# Minibinder variants against a Pseudoalteromonas Mrr domain protein

The target is the restriction endonuclease type IV Mrr domain-containing protein from Pseudoalteromonas.

Target sequence: MWFITTLKEPYKFYNKNGIPILVSEIEWTNCIYDADGDVVGECSPSVIKNKQQALLALVGAGVFGFPSKSEAKEFAKGLKLKTWNYLQLG

Starting binder sequence: SRQTEREVRQALANVFRRAGSPDMAIAGVENLLMFVPIFADSLAGQRALYKAIREDIPRLAPQKGLSDEVLNELLGKAQRRIDEVDAAQ

Predicted structure:
Amino acid sequence: MWFITTLKEPYKFYNKNGIPILVSEIEWTNCIYDADGDVVGECSPSVIKNKQQALLALVGAGVFGFPSKSEAKEFAKGLKLKTWNYLQLG
Amino acid sequence: SRQTEREVRQALANVFRRAGSPDMAIAGVENLLMFVPIFADSLAGQRALYKAIREDIPRLAPQKGLSDEVLNELLGKAQRRIDEVDAAQ
Repeated sequence: MWFITTLKEPYKFYNKNGIPILVSEIEWTNCIYDADGDVVGECSPSVIKNKQQALLALVGAGVFGFPSKSEAKEFAKGLKLKTWNYLQLG
Repeated sequence: SRQTEREVRQALANVFRRAGSPDMAIAGVENLLMFVPIFADSLAGQRALYKAIREDIPRLAPQKGLSDEVLNELLGKAQRRIDEVDAAQ
């Protein structure tokens, strides 16, 4: 699933009507974990810690997602955004 | 899993709670139904999640003041997903 975001702190998401929504339930991390839960590295930029929980939080907040990047792009163009980012979950 | 089902039911409740209009409620339910295959690897698991959504709609939609026409539309969307799973088995 593909989502349109703008801004990076905090990231804004958008509902079907193009109204921006903040989703505070999403946890971000710069850490890479092994199977035992130990930190074995770092990543940049930060990534979502629990993708399933984040996806459900986005859907429940009314953030609109798309099955393809091209559909997400057309949505962003329809909102007349000058710039945007993609978030893929799932 | 029972945890996944609880999370899907909570997401559905949040869709209704946060919807500002009937159009937004319809869009949110369709969005959730489209995502069900991501949460369940099997047709049986998907069917269980679609059934959970169908079960909760009659309780949640009236609390938001949605019309019977909207209620029946939402139930129809969930039922079509169940029928699609049943046809694939």

All structures and binding outcomes described here are computed predictions, not measurements.

## Step 1. Position 18

Swapping R to K at position 18, in binder helix 1, makes no appreciable difference in silico, and the starting design remains the incumbent. Both side chains form a salt bridge with target E25 and rest against A61, so the conserved positive charge probably explains the tie.

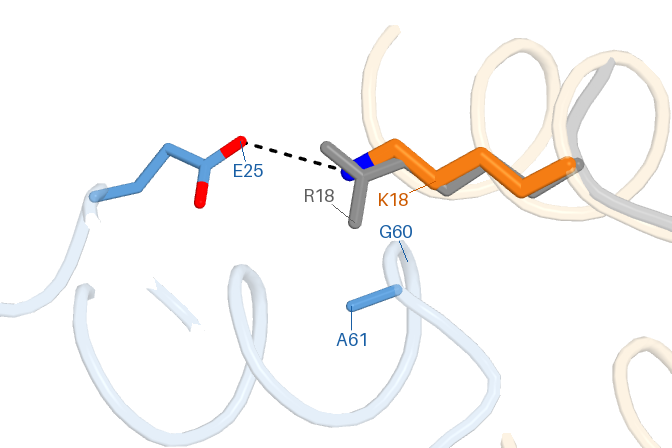
R to K at position 18, with the old side chain gray, the new one orange and target E25, G60 and A61 blue. Here and below, any dashes link polar atoms that lie close in one sampled model; the discussion ignores those that don't recur across predictions.

## Step 2. Position 76

With G to E at position 76, the variant matches the incumbent in silico and is not retained. This helix 4 site has no persistent contact with the target as either residue.

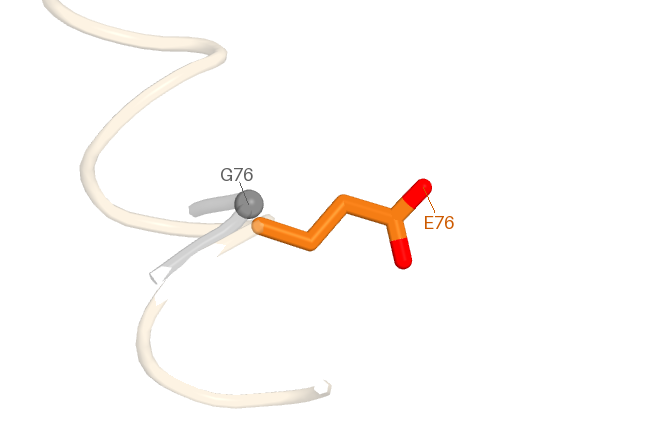
G to E at position 76, with no target residue near enough to draw.

## Step 3. Position 11

The swap of A to L at position 11 underperforms heavily in silico. Binder A11, in helix 1, only grazes target L56 and G60, and may leave too little room for leucine. The variant cannot be placed reliably, so crowding remains an inference.

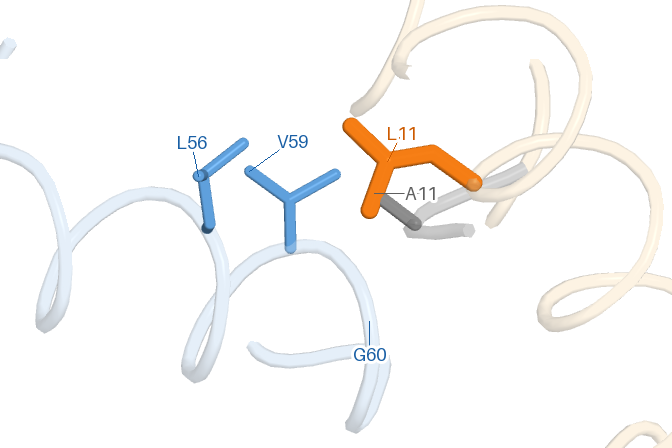
A to L at position 11, beside target L56, V59 and G60.

## Step 4. Positions 7 and 32

Together, E to Q at position 7 and L to F at position 32 perform on a par with the incumbent in silico, and neither is kept. Binder residue 7 still lies against target L56, and residue 32, in helix 2, against V59. The lost charge and added bulk appear tolerated in combination.

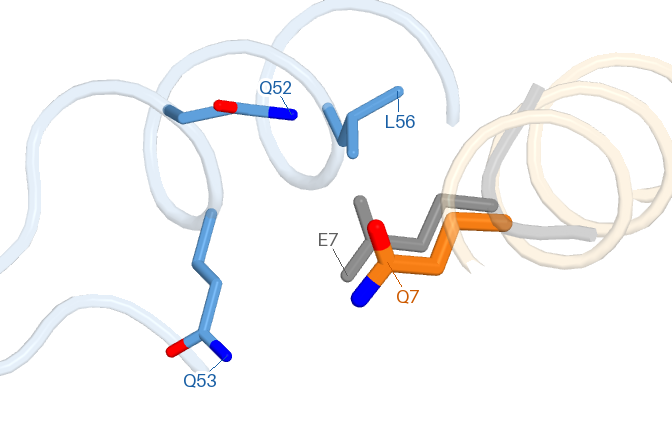
E to Q at position 7, near target Q52, Q53 and L56.

## Step 5. Positions 23 and 31

A variant with D to W at position 23 and N to Q at position 31 underperforms in silico. In the incumbent's helix 2, D23 brushes target N17, while N31 hydrogen-bonds to the target V63 backbone and leans on F64. The new binding geometry is uncertain, and the swaps' effects cannot be separated.

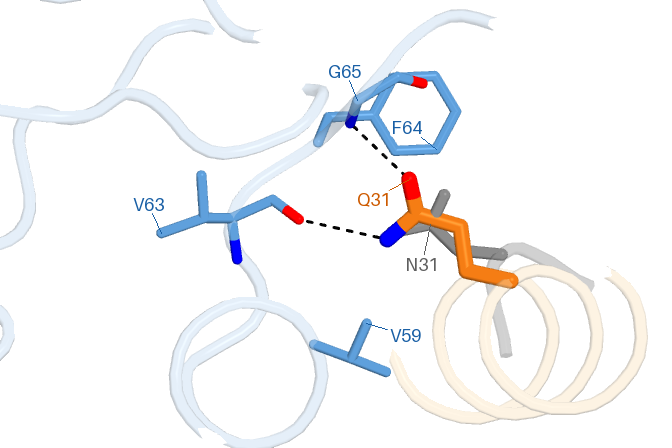
N to Q at position 31, with target V59, V63, F64 and G65.

## Step 6. Position 23

On its own, D to Y at position 23 underperforms in silico and yields no dependable pose. A large aromatic ring seems to suit the polar loop around target N17 less well than a small acid, so tryptophan could likewise account for the loss in step 5.

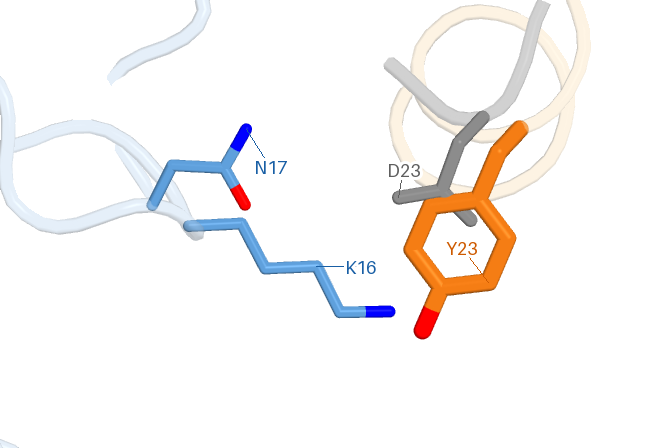
D to Y at position 23, next to target K16 and N17.

## Step 7. Positions 31 and 39

Combining N to W at position 31 with F to H at position 39 underperforms by a wide margin in silico. Binder F39, in helix 2, normally covers target Q52, L55 and L56. Histidine may be too polar for those leucines, or tryptophan too bulky beside target V63 and F64. With no trustworthy pose, neither swap can be singled out.

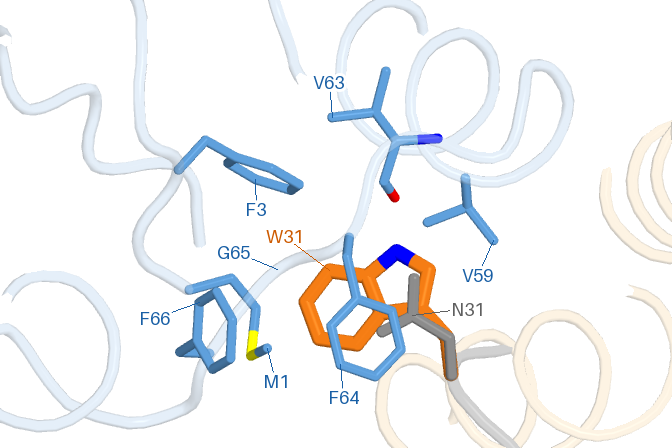
N to W at position 31, with the variant overlaid on the earlier pose near target M1, F3, V59 and V63 through F66.

## Step 8. Positions 14 and 31

Changing N to D at position 14 and N to E at position 31 gives a tie in silico, so the incumbent stands. Binder residue 14 stays against target G60. Binder E31 bonds to the backbone of target G65 instead of V63 and touches V59 and F64. Possibly offsetting this, binder A27, M34 and F35 lose contact with target K16, P67 and G65, respectively.

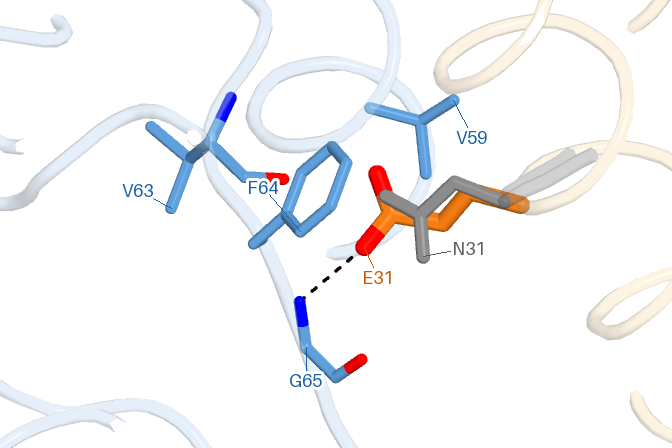
N to E at position 31, facing target V59, V63, F64 and G65.

## Step 9. Positions 24 and 34

The pair M to S at position 24 and M to L at position 34 underperforms in silico. In helix 2, binder M24 rests on target N15 and K16, and binder M34 on target P67. Shorter side chains might lose that reach, but the variant's placement is too uncertain to tell.

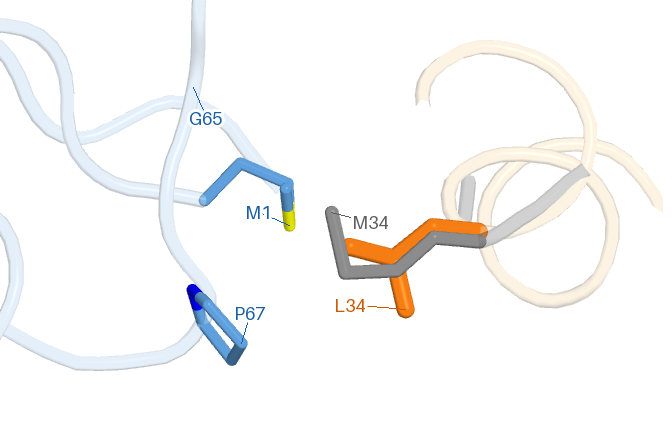
M to L at position 34, near target M1, G65 and P67.

## Step 10. Positions 18 and 31

With R to N at position 18 and N to Q at position 31, the variant greatly outperforms the incumbent in silico and replaces it. Binder residue 18 trades its salt bridge with target E25 for a hydrogen bond to the G60 backbone, staying against A61. The longer binder Q31 bonds to the backbone of target G65 instead of V63 and lies along F64 and G65. Binder V8 also gains contact with target L56, while binder A27 leaves target K16.

Neutral amides make good partners for exposed backbone, which may explain the gain, although the credit belongs to the pair.

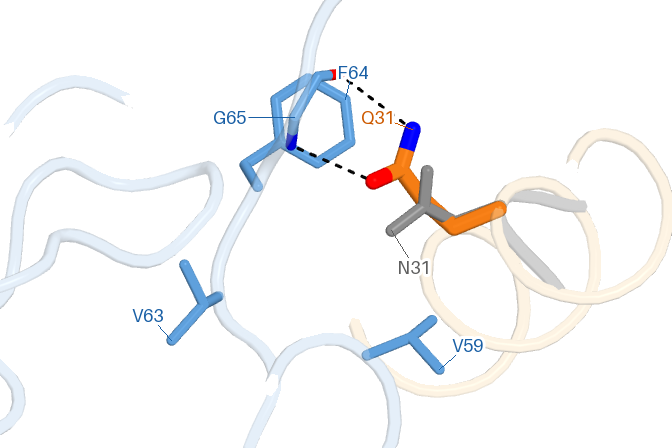
N to Q at position 31, with the old binder overlaid on the new pose beside target V59, V63, F64 and G65.

## Step 11. Position 24

Swapping M to E at position 24 outperforms the new incumbent in silico and is carried forward. Where methionine only lay against target N15 and K16, glutamate hydrogen-bonds to N15 and N17, suggesting a better chemical match to this polar patch. Binder D23 now also bonds to target N17 and binder A27 returns to target K16, although binder V8 parts from target L56.

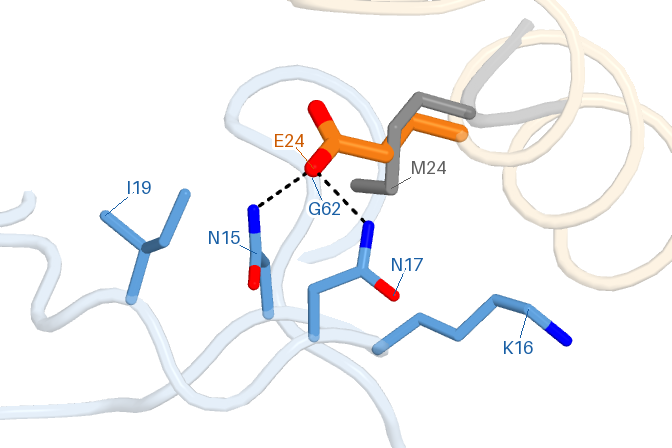
M to E at position 24, among target N15, K16, N17, I19 and G62.

## Step 12. Positions 18 and 38

The combination of N to H at position 18 and I to P at position 38 underperforms in silico. Histidine preserves the contacts with target G60 and A61. Isoleucine, however, had met target L55 and G90, whereas proline merely skims Q52 and may distort helix 2, making it the likelier cause. Binder E7 also loses a hydrogen bond to target Q52, and binder Q31 its packing against target G65.

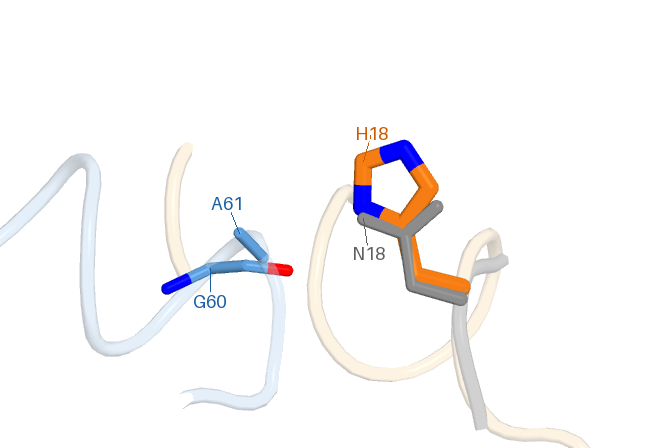
N to H at position 18, beside target G60 and A61.

## Step 13. Position 14

Alone, N to D at position 14 is neutral in silico and is not adopted. Either residue sits against target G60, and a new salt bridge between binder D23 and target K16 brings no evident benefit.

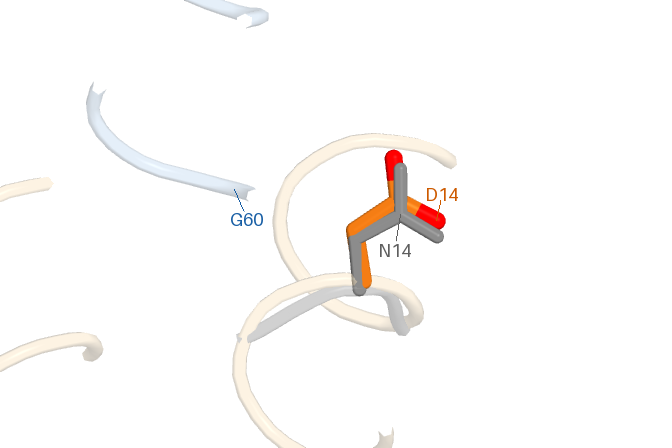
N to D at position 14, next to target G60.

## Step 14. Position 35

The variant with F to I at position 35 outperforms in silico and becomes the incumbent. This helix 2 residue keeps its contacts with target M1, L55 and V59 but no longer reaches F3. The backbone of binder I38 gains a hydrogen bond to target Q52, while binder E7 loses its own. The smaller hydrophobic side chain may let the helix settle more comfortably.

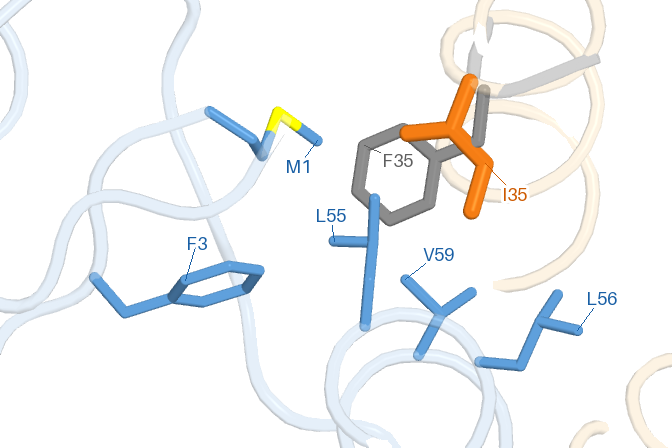
F to I at position 35, among target M1, F3, L55, L56 and V59.

## Step 15. Positions 31 and 34

Pairing Q to N at position 31 with M to I at position 34 leaves performance level in silico, and the incumbent stays. Asparagine keeps the contacts with target F64 and G65, including the backbone bond, and adds M1 and V59. Either residue at 34 touches target M1. In this setting, reaching the G65 backbone does not appear to require glutamine.

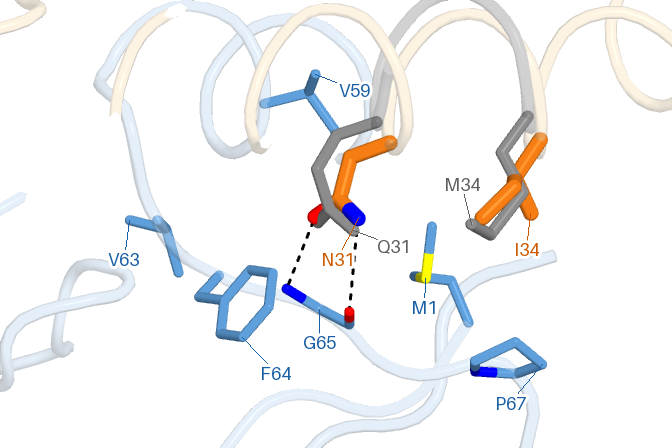
Q to N at position 31 and M to I at position 34, with target M1, V59, V63, F64, G65 and P67.

## Step 16. Position 28

Introducing G to Y at position 28, in helix 2, underperforms in silico. Glycine scarcely meets target V59, whereas tyrosine lies on G62 and bonds to its backbone, and binder Q31 gains a bond to the target V63 backbone. However, binder V15 leaves target V59, and binder D23 and E24 lose their bonds to target N17 and N15, respectively. The ring seems to displace more useful contacts than it adds.

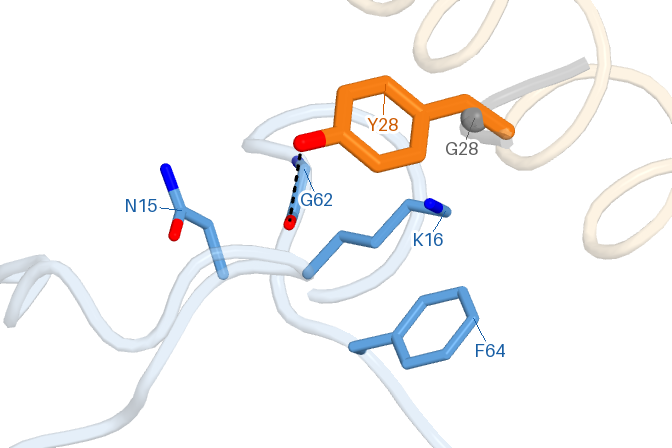
G to Y at position 28, near target N15, K16, G62 and F64.

## Step 17. Positions 35 and 39

A design carrying I to F at position 35 and F to L at position 39 underperforms in silico. Binder F35 regains target F3, but binder residues 38 and 39 both lose target L55. Target Q52 now bonds to binder T4 and E7 instead of the I38 backbone. Undoing step 14 could alone explain the result, so the effect of leucine is unresolved.

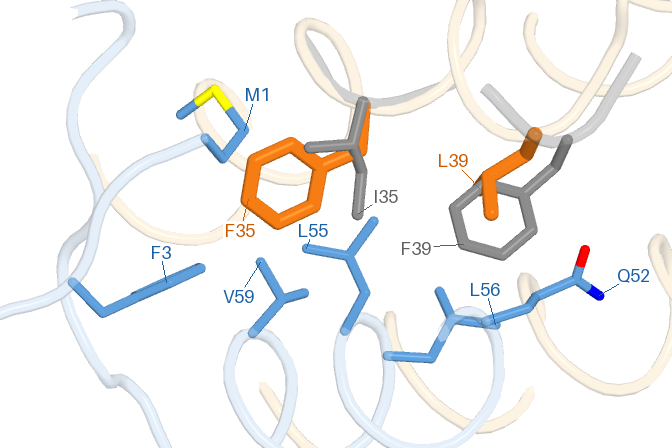
I to F at position 35 and F to L at position 39, with target M1, F3, Q52, L55, L56 and V59.

## Step 18. Position 24

The swap of E to H at position 24 draws level with the incumbent in silico and is not kept. Histidine retains a hydrogen bond to target N17 and rests against K16, perhaps compensating for the lost bonds between binder residue 24 and target N15 and between binder D23 and target N17.

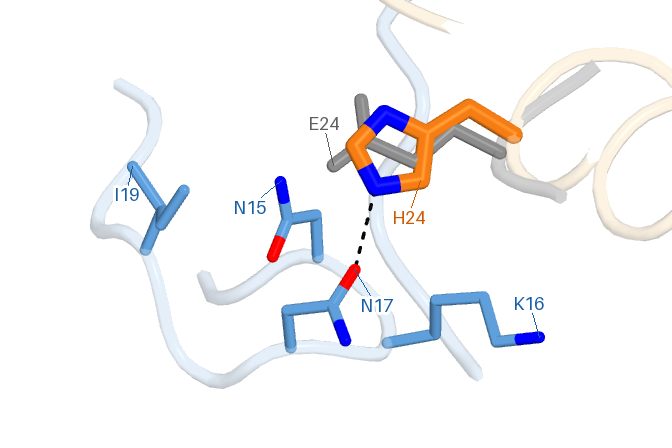
E to H at position 24, beside target N15, K16, N17 and I19.

## Final design and target preferences

The best design is that of step 14, which far outperforms the start in silico and has a confidently predicted interface. It carries R to N at position 18, M to E at position 24, N to Q at position 31 and F to I at position 35.

Final binder sequence: SRQTEREVRQALANVFRNAGSPDEAIAGVEQLLMIVPIFADSLAGQRALYKAIREDIPRLAPQKGLSDEVLNELLGKAQRRIDEVDAAQ

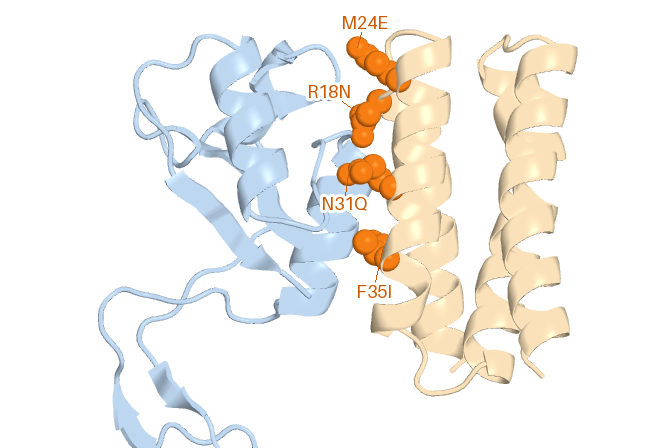
The final complex, with the target pale blue, the binder pale orange and side chains that differ from the start as orange spheres.

The predictions favor a hydrophobic core in which binder A11, V15, L32, M34, I35, I38 and F39 cover target M1, L55, L56 and V59, with isoleucine preferred to phenylalanine at 35. Around it they favor hydrogen-bonding side chains: amides at binder 18 and 31 for the backbone of target G60 and G65, and aspartate at 23 with glutamate or histidine at 24 for the patch around target N17.

They disfavor added bulk at binder 11 and 28 and large aromatics at 23. Tryptophan at 31, proline at 38, histidine or leucine at 39, and serine at 24 with leucine at 34 also warrant caution, although that evidence comes only from paired swaps.